# Side-chain swaps in a nanobody modelled against a GIY-YIG endonuclease

The target is a GIY-YIG endonuclease from Caudoviricetes, possibly a single domain of it.

Target sequence: MSLGPTQAHERIDELGLLDASRNPGTYALQVAAPDGVEAVQRQYLTAKGHPLDDGMAERLAACDTVLYVGRSGDVYDRIMDHVDGEVRRASLLEAFDPVDVRGVWPDDDNTDVAERRRAQALAGPATAVWSDGTVF

Starting nanobody (VHH), numbered sequentially along the chain: DVQLQASGGGSVQAGGSLRLSCVASQNISSFPIVGWYRQVPGSQRERVALIIYGYIKYAGSVEGRFTISRDNAKNSIYLQMNNLKPEDSAVYYCRAGGDDKYWGQGTQVTVSS

In silico complex, binder last:
Amino acid sequence: MSLGPTQAHERIDELGLLDASRNPGTYALQVAAPDGVEAVQRQYLTAKGHPLDDGMAERLAACDTVLYVGRSGDVYDRIMDHVDGEVRRASLLEAFDPVDVRGVWPDDDNTDVAERRRAQALAGPATAVWSDGTVF
Amino acid sequence: DVQLQASGGGSVQAGGSLRLSCVASQNISSFPIVGWYRQVPGSQRERVALIIYGYIKYAGSVEGRFTISRDNAKNSIYLQMNNLKPEDSAVYYCRAGGDDKYWGQGTQVTVSS
Repeated sequence: MSLGPTQAHERIDELGLLDASRNPGTYALQVAAPDGVEAVQRQYLTAKGHPLDDGMAERLAACDTVLYVGRSGDVYDRIMDHVDGEVRRASLLEAFDPVDVRGVWPDDDNTDVAERRRAQALAGPATAVWSDGTVF
Repeated sequence: DVQLQASGGGSVQAGGSLRLSCVASQNISSFPIVGWYRQVPGSQRERVALIIYGYIKYAGSVEGRFTISRDNAKNSIYLQMNNLKPEDSAVYYCRAGGDDKYWGQGTQVTVSS
């Protein structure tokens, strides 16, 4: 089930972060990835016009949870852009729909370094994390 | 089911003003998202102005010239367009809702040099 703007707003509210998310920081969205490497590659190729690196596709297909980590000067606004569907999505989200807001970190800087550190902190044996073209 | 009817379009000279109105068939006070989009034939529809949970967003090309507002008592959404330019010519569509989206049929705006 694709995450809509009302659901995303409510989820950020449940996290207690509506006001805080109107600031710079990082965020994590859970995305829907299909079962199996072939399905992951087919869905990505259809959306992006080129395949994923085979290792990245294997990682995305193997994990129970797939997260997209991003950063913004206004995290709430950026999340709403991703989920509204009337604004061009970026990166992995062109291929795989967001299904949950997993976190917002307003204490993180709006930098590539902070985004990567957040992605690495969230990654694990059952959790693959996409950040800026890299899968952790 | 919510129906939206946009009006107020027309032809104006560059530098002129128009006010677009969009009237809903039912109460829209609970809808967190209302907005205006525009489309030129052969191009993708673009967002012009949006109110989302009280937060207002404008396209960069219209900021300072256009003002979105809503009147929940009248079930209406407005777009005040000032200092119009030929590149503002398009069909303007209103939108309302949340996760479900309702669209008006559009109103034509034509700005002459």

All structures and binding effects described here are computational predictions, not measurements.

## 1. K57I

The K57I variant is predicted to show stronger binding than the starting design. In the binder's CDR2, K57 forms salt bridges with target D77 and D81. I57 gives these up, keeps contact with D77 and reaches Y76 and M80, while binder P32 and I33 gain contact with target T6. The aromatic ring and methionine side chain of this target helix plausibly reward a nonpolar partner more than its acids reward a lysine. K57I is carried forward.

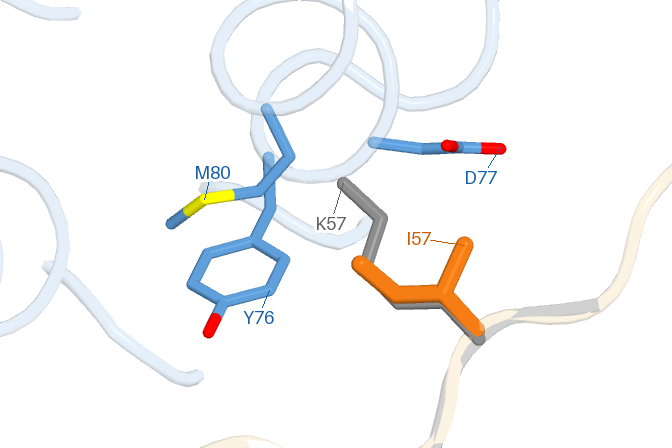
K57I near target Y76, D77 and M80, with the old binder laid onto the new pose, the old side chain gray, the new one orange and target residues blue. Dashes in these pictures mark polar contacts in a single prediction; a bond that most other predictions lack is treated as absent in the text.

## 2. Y53F

With Y53F, predicted affinity holds steady relative to the best design so far. Y53, in CDR2, lies against target T6 and H9 and hydrogen-bonds to E10. Phenylalanine lacks the hydroxyl for that bond but rests against all of these residues, suggesting that the hydroxyl adds little. The swap is not kept.

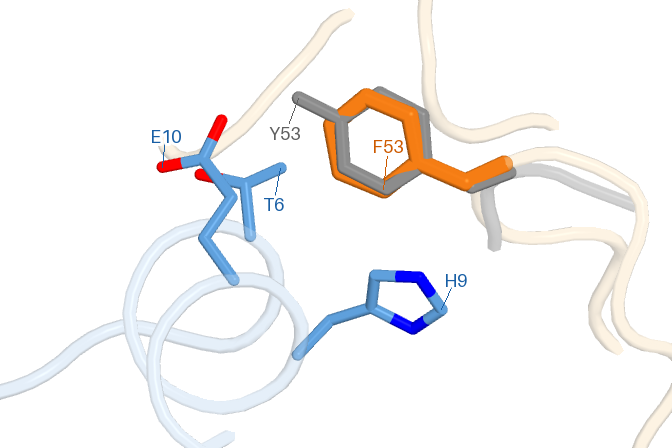
Y53F with target T6, H9 and E10.

## 3. Y55T

The Y55T variant is expected to bind more tightly than the best design so far. The CDR2 tyrosine touches target H9, L18, R22 and Y76 and hydrogen-bonds to D19, whereas threonine retains only Y76. Elsewhere, binder Y37 gains contact with target E86, and binder K101 loses a hydrogen bond to the backbone of target D84. The contacts do not readily explain the gain, though a smaller residue may let the loop settle more comfortably. Y55T joins K57I.

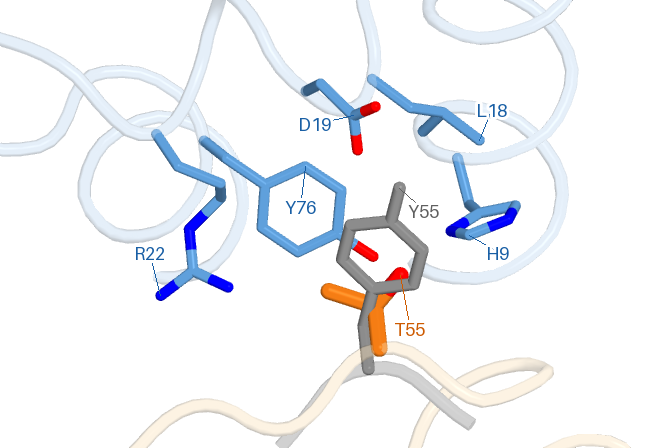
Y55T with target H9, L18, D19, R22 and Y76.

## 4. G98E

The G98E variant is predicted to show much weaker binding than the best design so far. G98, in CDR3, only grazes target T6. Glutamate lies against G4, P5 and T6 and hydrogen-bonds to both the backbone and side chain of T6. These added contacts do not account for the loss. One possibility is that a negative charge is costly to confine beside a helix that carries the acidic E10. Glycine stays.

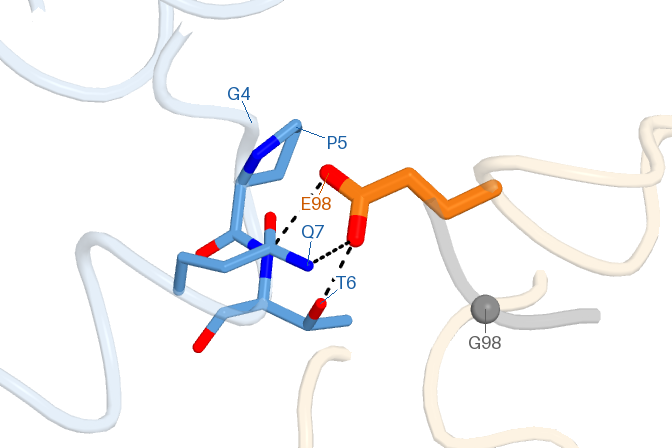
G98E with target G4, P5, T6 and Q7.

## 5. I56E+D99Y

With I56E+D99Y, predicted affinity falls below that of the best design so far. Position 56, in CDR2, keeps its backbone hydrogen bond to target R22, but the new glutamate forms no salt bridge with it. In CDR3, D99 touches target G4 and hydrogen-bonds to T6, while Y99 rests on Q7 instead. Either swap could be responsible, and neither is kept.

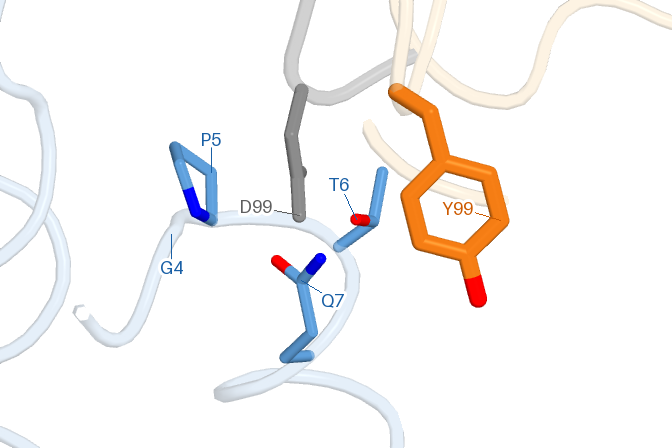
D99Y with target G4, P5, T6 and Q7.

## 6. P32N

The P32N variant is expected to bind less tightly than the best design so far. The CDR1 proline sits against target T6, which asparagine scarcely reaches. Proline offers a nonpolar ring and restrains the backbone, and losing either property could weaken the fit. A new contact between binder Y37 and target V87 evidently does not compensate, and P32 stays.

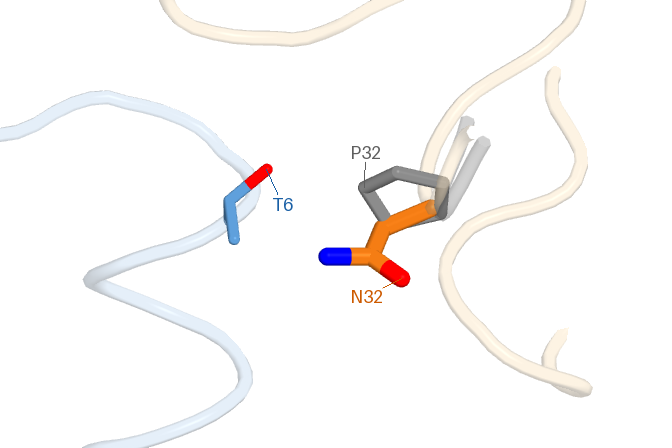
P32N with target T6.

## 7. I52Y

The I52Y variant is predicted to show far weaker binding than the best design so far. I52, in CDR2, contacts target H9 and M80, bridging separate helices. The tyrosine variant yields no reliable model of the complex, so its contacts cannot be interpreted. The ring may simply be too large for this space. I52 is retained.

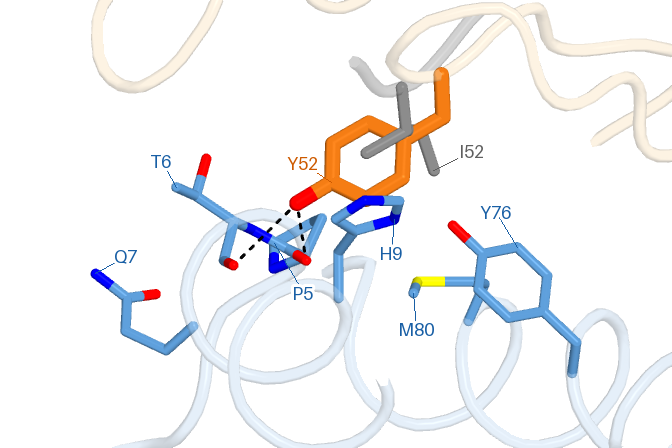
I52Y with target P5, T6, Q7, H9, Y76 and M80.

## 8. I33L+D99L

With I33L+D99L, predicted affinity rises above that of the best design so far. In CDR1, L33 covers target P5 and T6 as isoleucine does. In CDR3, L99 trades the aspartate's G4 contact and T6 hydrogen bonds for packing against target Q7. Binder I52 also gains contact with P5 and T6. The start of this target helix may prefer a nonpolar cover to a nearby carboxylate, although the swaps' contributions cannot be separated. Both are carried forward with K57I and Y55T.

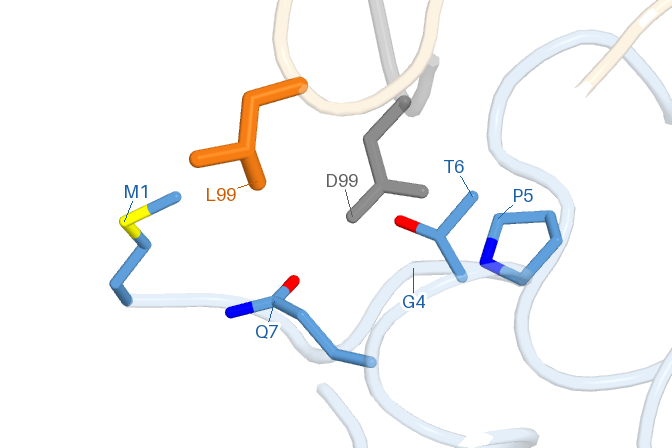
D99L with target M1, G4, P5, T6 and Q7.

## 9. I52V+Y53I

The I52V+Y53I variant is expected to bind about as well as the best design so far. The shorter V52 keeps target P5, T6 and H9 but no longer reaches M80. I53 keeps H9 while losing T6 and E10, and binder L99 loses target Q7. Smaller nonpolar residues thus seem tolerated at these CDR2 positions, at least together. Neither swap is adopted.

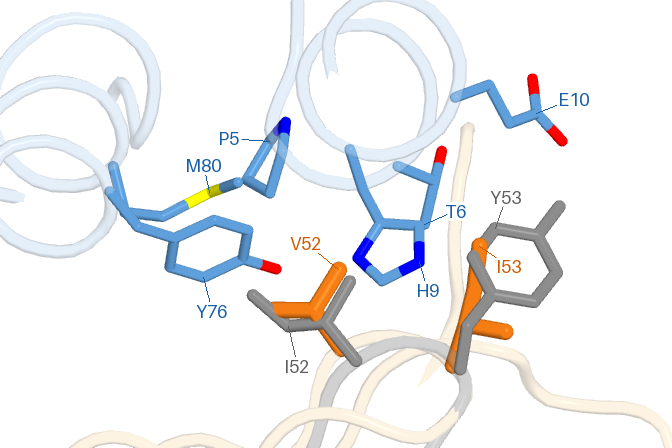
I52V+Y53I with target P5, T6, H9, E10, Y76 and M80.

## 10. Y53F+I57K

The Y53F+I57K variant is predicted to show much weaker binding than the best design so far. F53 again keeps its packing but loses the hydrogen bond to target E10. K57 restores salt bridges to target D77 and D81 and leaves Y76, while binder R47 loses its own salt bridge to D77. Because Y53F alone is neutral in design 2, on an earlier background, lysine is the likelier cause. It may compete with R47 while leaving Y76 uncovered. Both swaps are dropped.

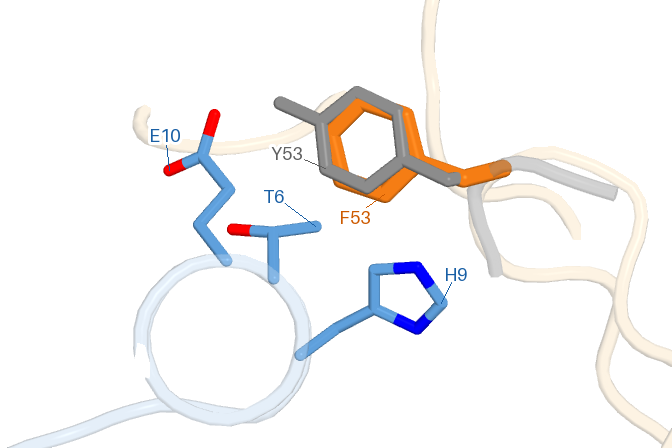
Y53F with target T6, H9 and E10.

## 11. L33V

With L33V, predicted affinity falls sharply from that of the best design so far. Leucine lies against target P5 and T6, but valine only brushes them, and binder I52 also loses T6. Since isoleucine and leucine both reach this patch, nonpolar character alone appears insufficient, and the side chain probably needs their length. L33 stays.

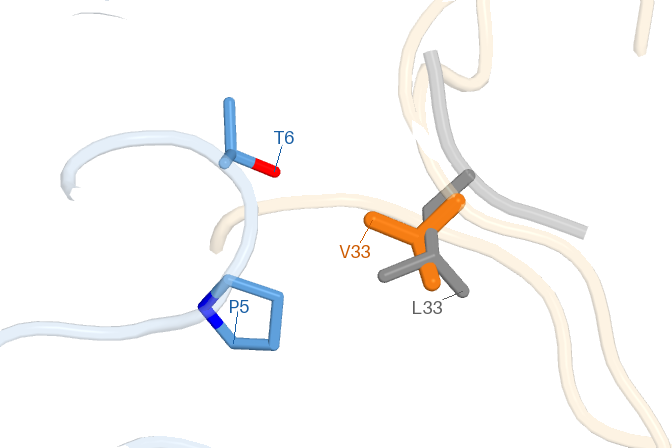
L33V with target P5 and T6.

## 12. L99S

The L99S variant is expected to bind far less tightly than the best design so far. Serine replaces leucine's packing against target Q7 with a hydrogen bond to the same residue. Such a bond may gain little over those both groups can make with water, whereas leucine buries nonpolar surface. L99 is retained.

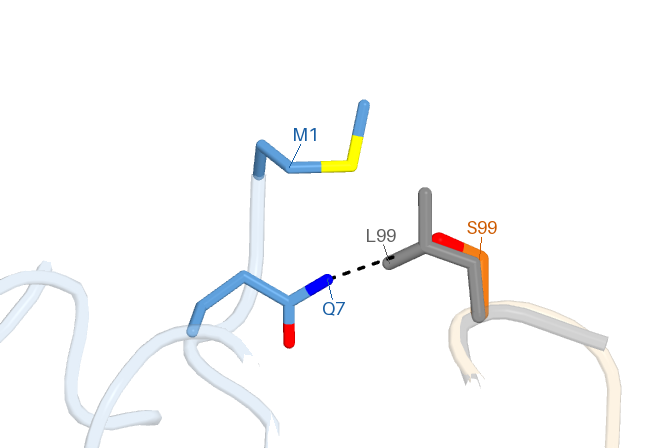
L99S with target M1 and Q7.

## 13. P32N+Y53I

The P32N+Y53I variant is predicted to show much weaker binding than the best design so far. N32 draws away from target T6, and I53 touches T6, H9 and E10 without the tyrosine's hydrogen bond. The rest of CDR2 shifts as well: binder I52 and I57 lose target M80, and binder T55 moves from target Y76 to H9. Designs 6 and 9 make P32N the likelier cause, but this pairing does not isolate it. Neither swap is kept.

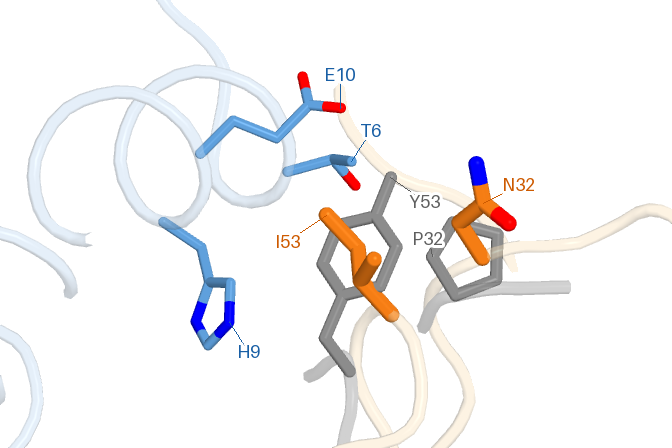
P32N+Y53I with target T6, H9 and E10.

## 14. I56Y

With I56Y, predicted affinity drops below that of the best design so far. The backbone hydrogen bond to target R22 persists, and the ring adds no contact. Binder Y37 loses target E86, but the contacts offer no clear explanation. Isoleucine may help maintain the shape of CDR2, and it stays.

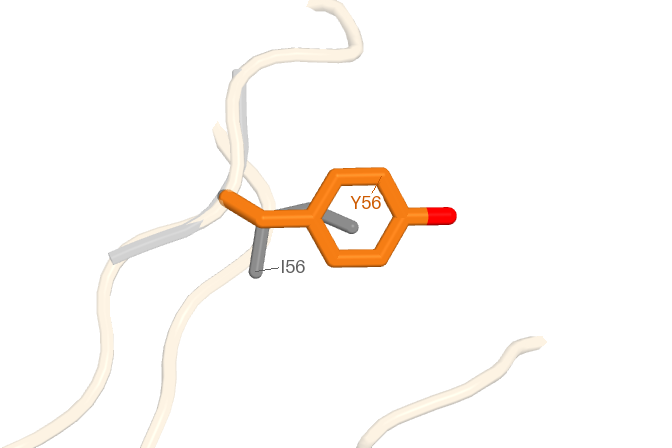
I56Y, with no target residue close enough to be drawn.

## 15. P32N

The P32N variant, now on the background containing L33 and L99, is expected to bind far less tightly than the best design so far. Contact with target T6 again fades. Binder I52 loses target P5 and M80, and binder T55 exchanges target Y76 for H9. Much of the rearrangement in design 13 therefore occurs without Y53I, suggesting that proline helps position the binder across both helices. P32 is retained.

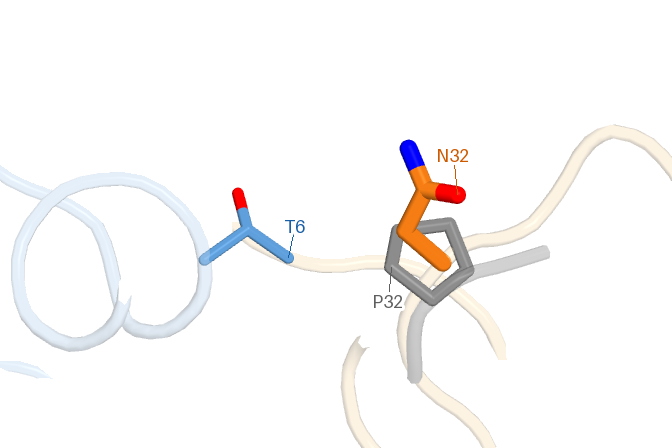
P32N with target T6.

## 16. G98Y

The G98Y variant is predicted to show binding on par with the best design so far. Where glycine hardly meets the target, tyrosine lies against T6 and E10, hydrogen-bonding to T6 through its backbone and also to E10. Binder Y37 loses target E86. Position 98 apparently has room for a large residue, which points to charge rather than size as the problem in design 4. The swap is not adopted.

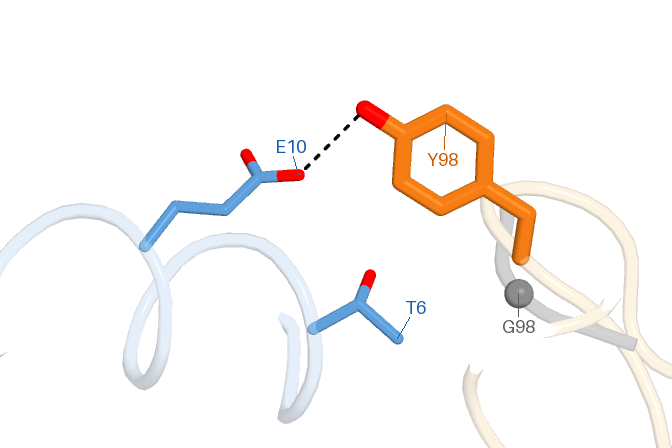
G98Y with target T6 and E10.

## 17. I57H

With I57H, predicted affinity falls far below that of the best design so far. Histidine keeps target Y76 and gains a hydrogen bond to D77, but loses M80. As with lysine, a polar interaction with the helix's acids seems a poor exchange for nonpolar packing across Y76 and M80 together. I57 stays.

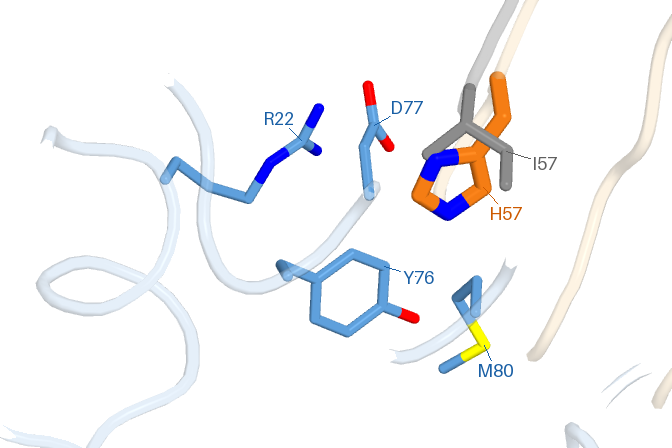
I57H with target R22, Y76, D77 and M80.

## 18. R95Q

The R95Q variant is expected to bind about as well as the best design so far. R95, in CDR3, forms a salt bridge with D84 in a target loop, while glutamine only skims E86. Binder L33 also loses target P5 and T6. The contacts do not explain why these losses cost so little, especially given design 11, but the salt bridge appears dispensable. The swap is not kept.

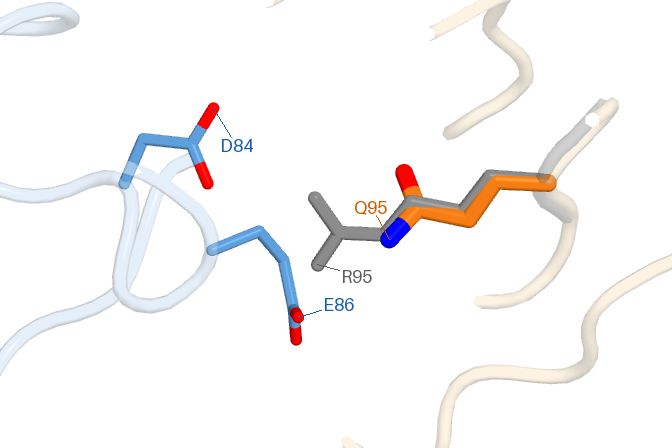
R95Q with target D84 and E86.

## Final design and the target's preferences

The best overall is design 8, which carries I33L+Y55T+K57I+D99L. It is predicted to bind far more strongly than the starting nanobody, and its interface is modelled with confidence.

Final sequence: DVQLQASGGGSVQAGGSLRLSCVASQNISSFPLVGWYRQVPGSQRERVALIIYGTIIYAGSVEGRFTISRDNAKNSIYLQMNNLKPEDSAVYYCRAGGLDKYWGQGTQVTVSS

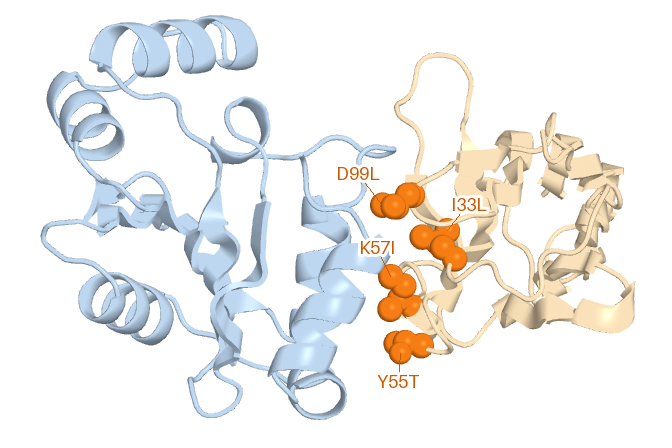
The whole final complex, with the target pale blue, the binder pale orange and the side chains that differ from the start shown as orange spheres.

The predictions favor nonpolar side chains of the right size against the target's helices. Around target P5, T6 and Q7, they favor proline at binder position 32, leucine rather than valine at 33, and leucine rather than serine at 99. A medium aliphatic residue at 52 fits between this helix and target M80, and isoleucine at 57 covers target Y76 and M80. Threonine is preferred to tyrosine at 55, and isoleucine to tyrosine at 56, where the backbone bonds to target R22. Positions 53 and 98 are more permissive, accepting phenylalanine and tyrosine, respectively.

The target's acidic D77, D81, D84 and E86 are met by binder R45, R47, R95 and K101, while framework Y37, Q44 and W103 lie against the target loop from D84 to R88. Of these binder residues only R95 is varied, and its charge appears optional.

The predictions disfavor a bulky ring at 52, glutamate at 98, asparagine at 32, and lysine or histidine at 57. On this target, a new hydrogen bond or salt bridge is generally not predicted to repay the loss of well-fitted nonpolar packing.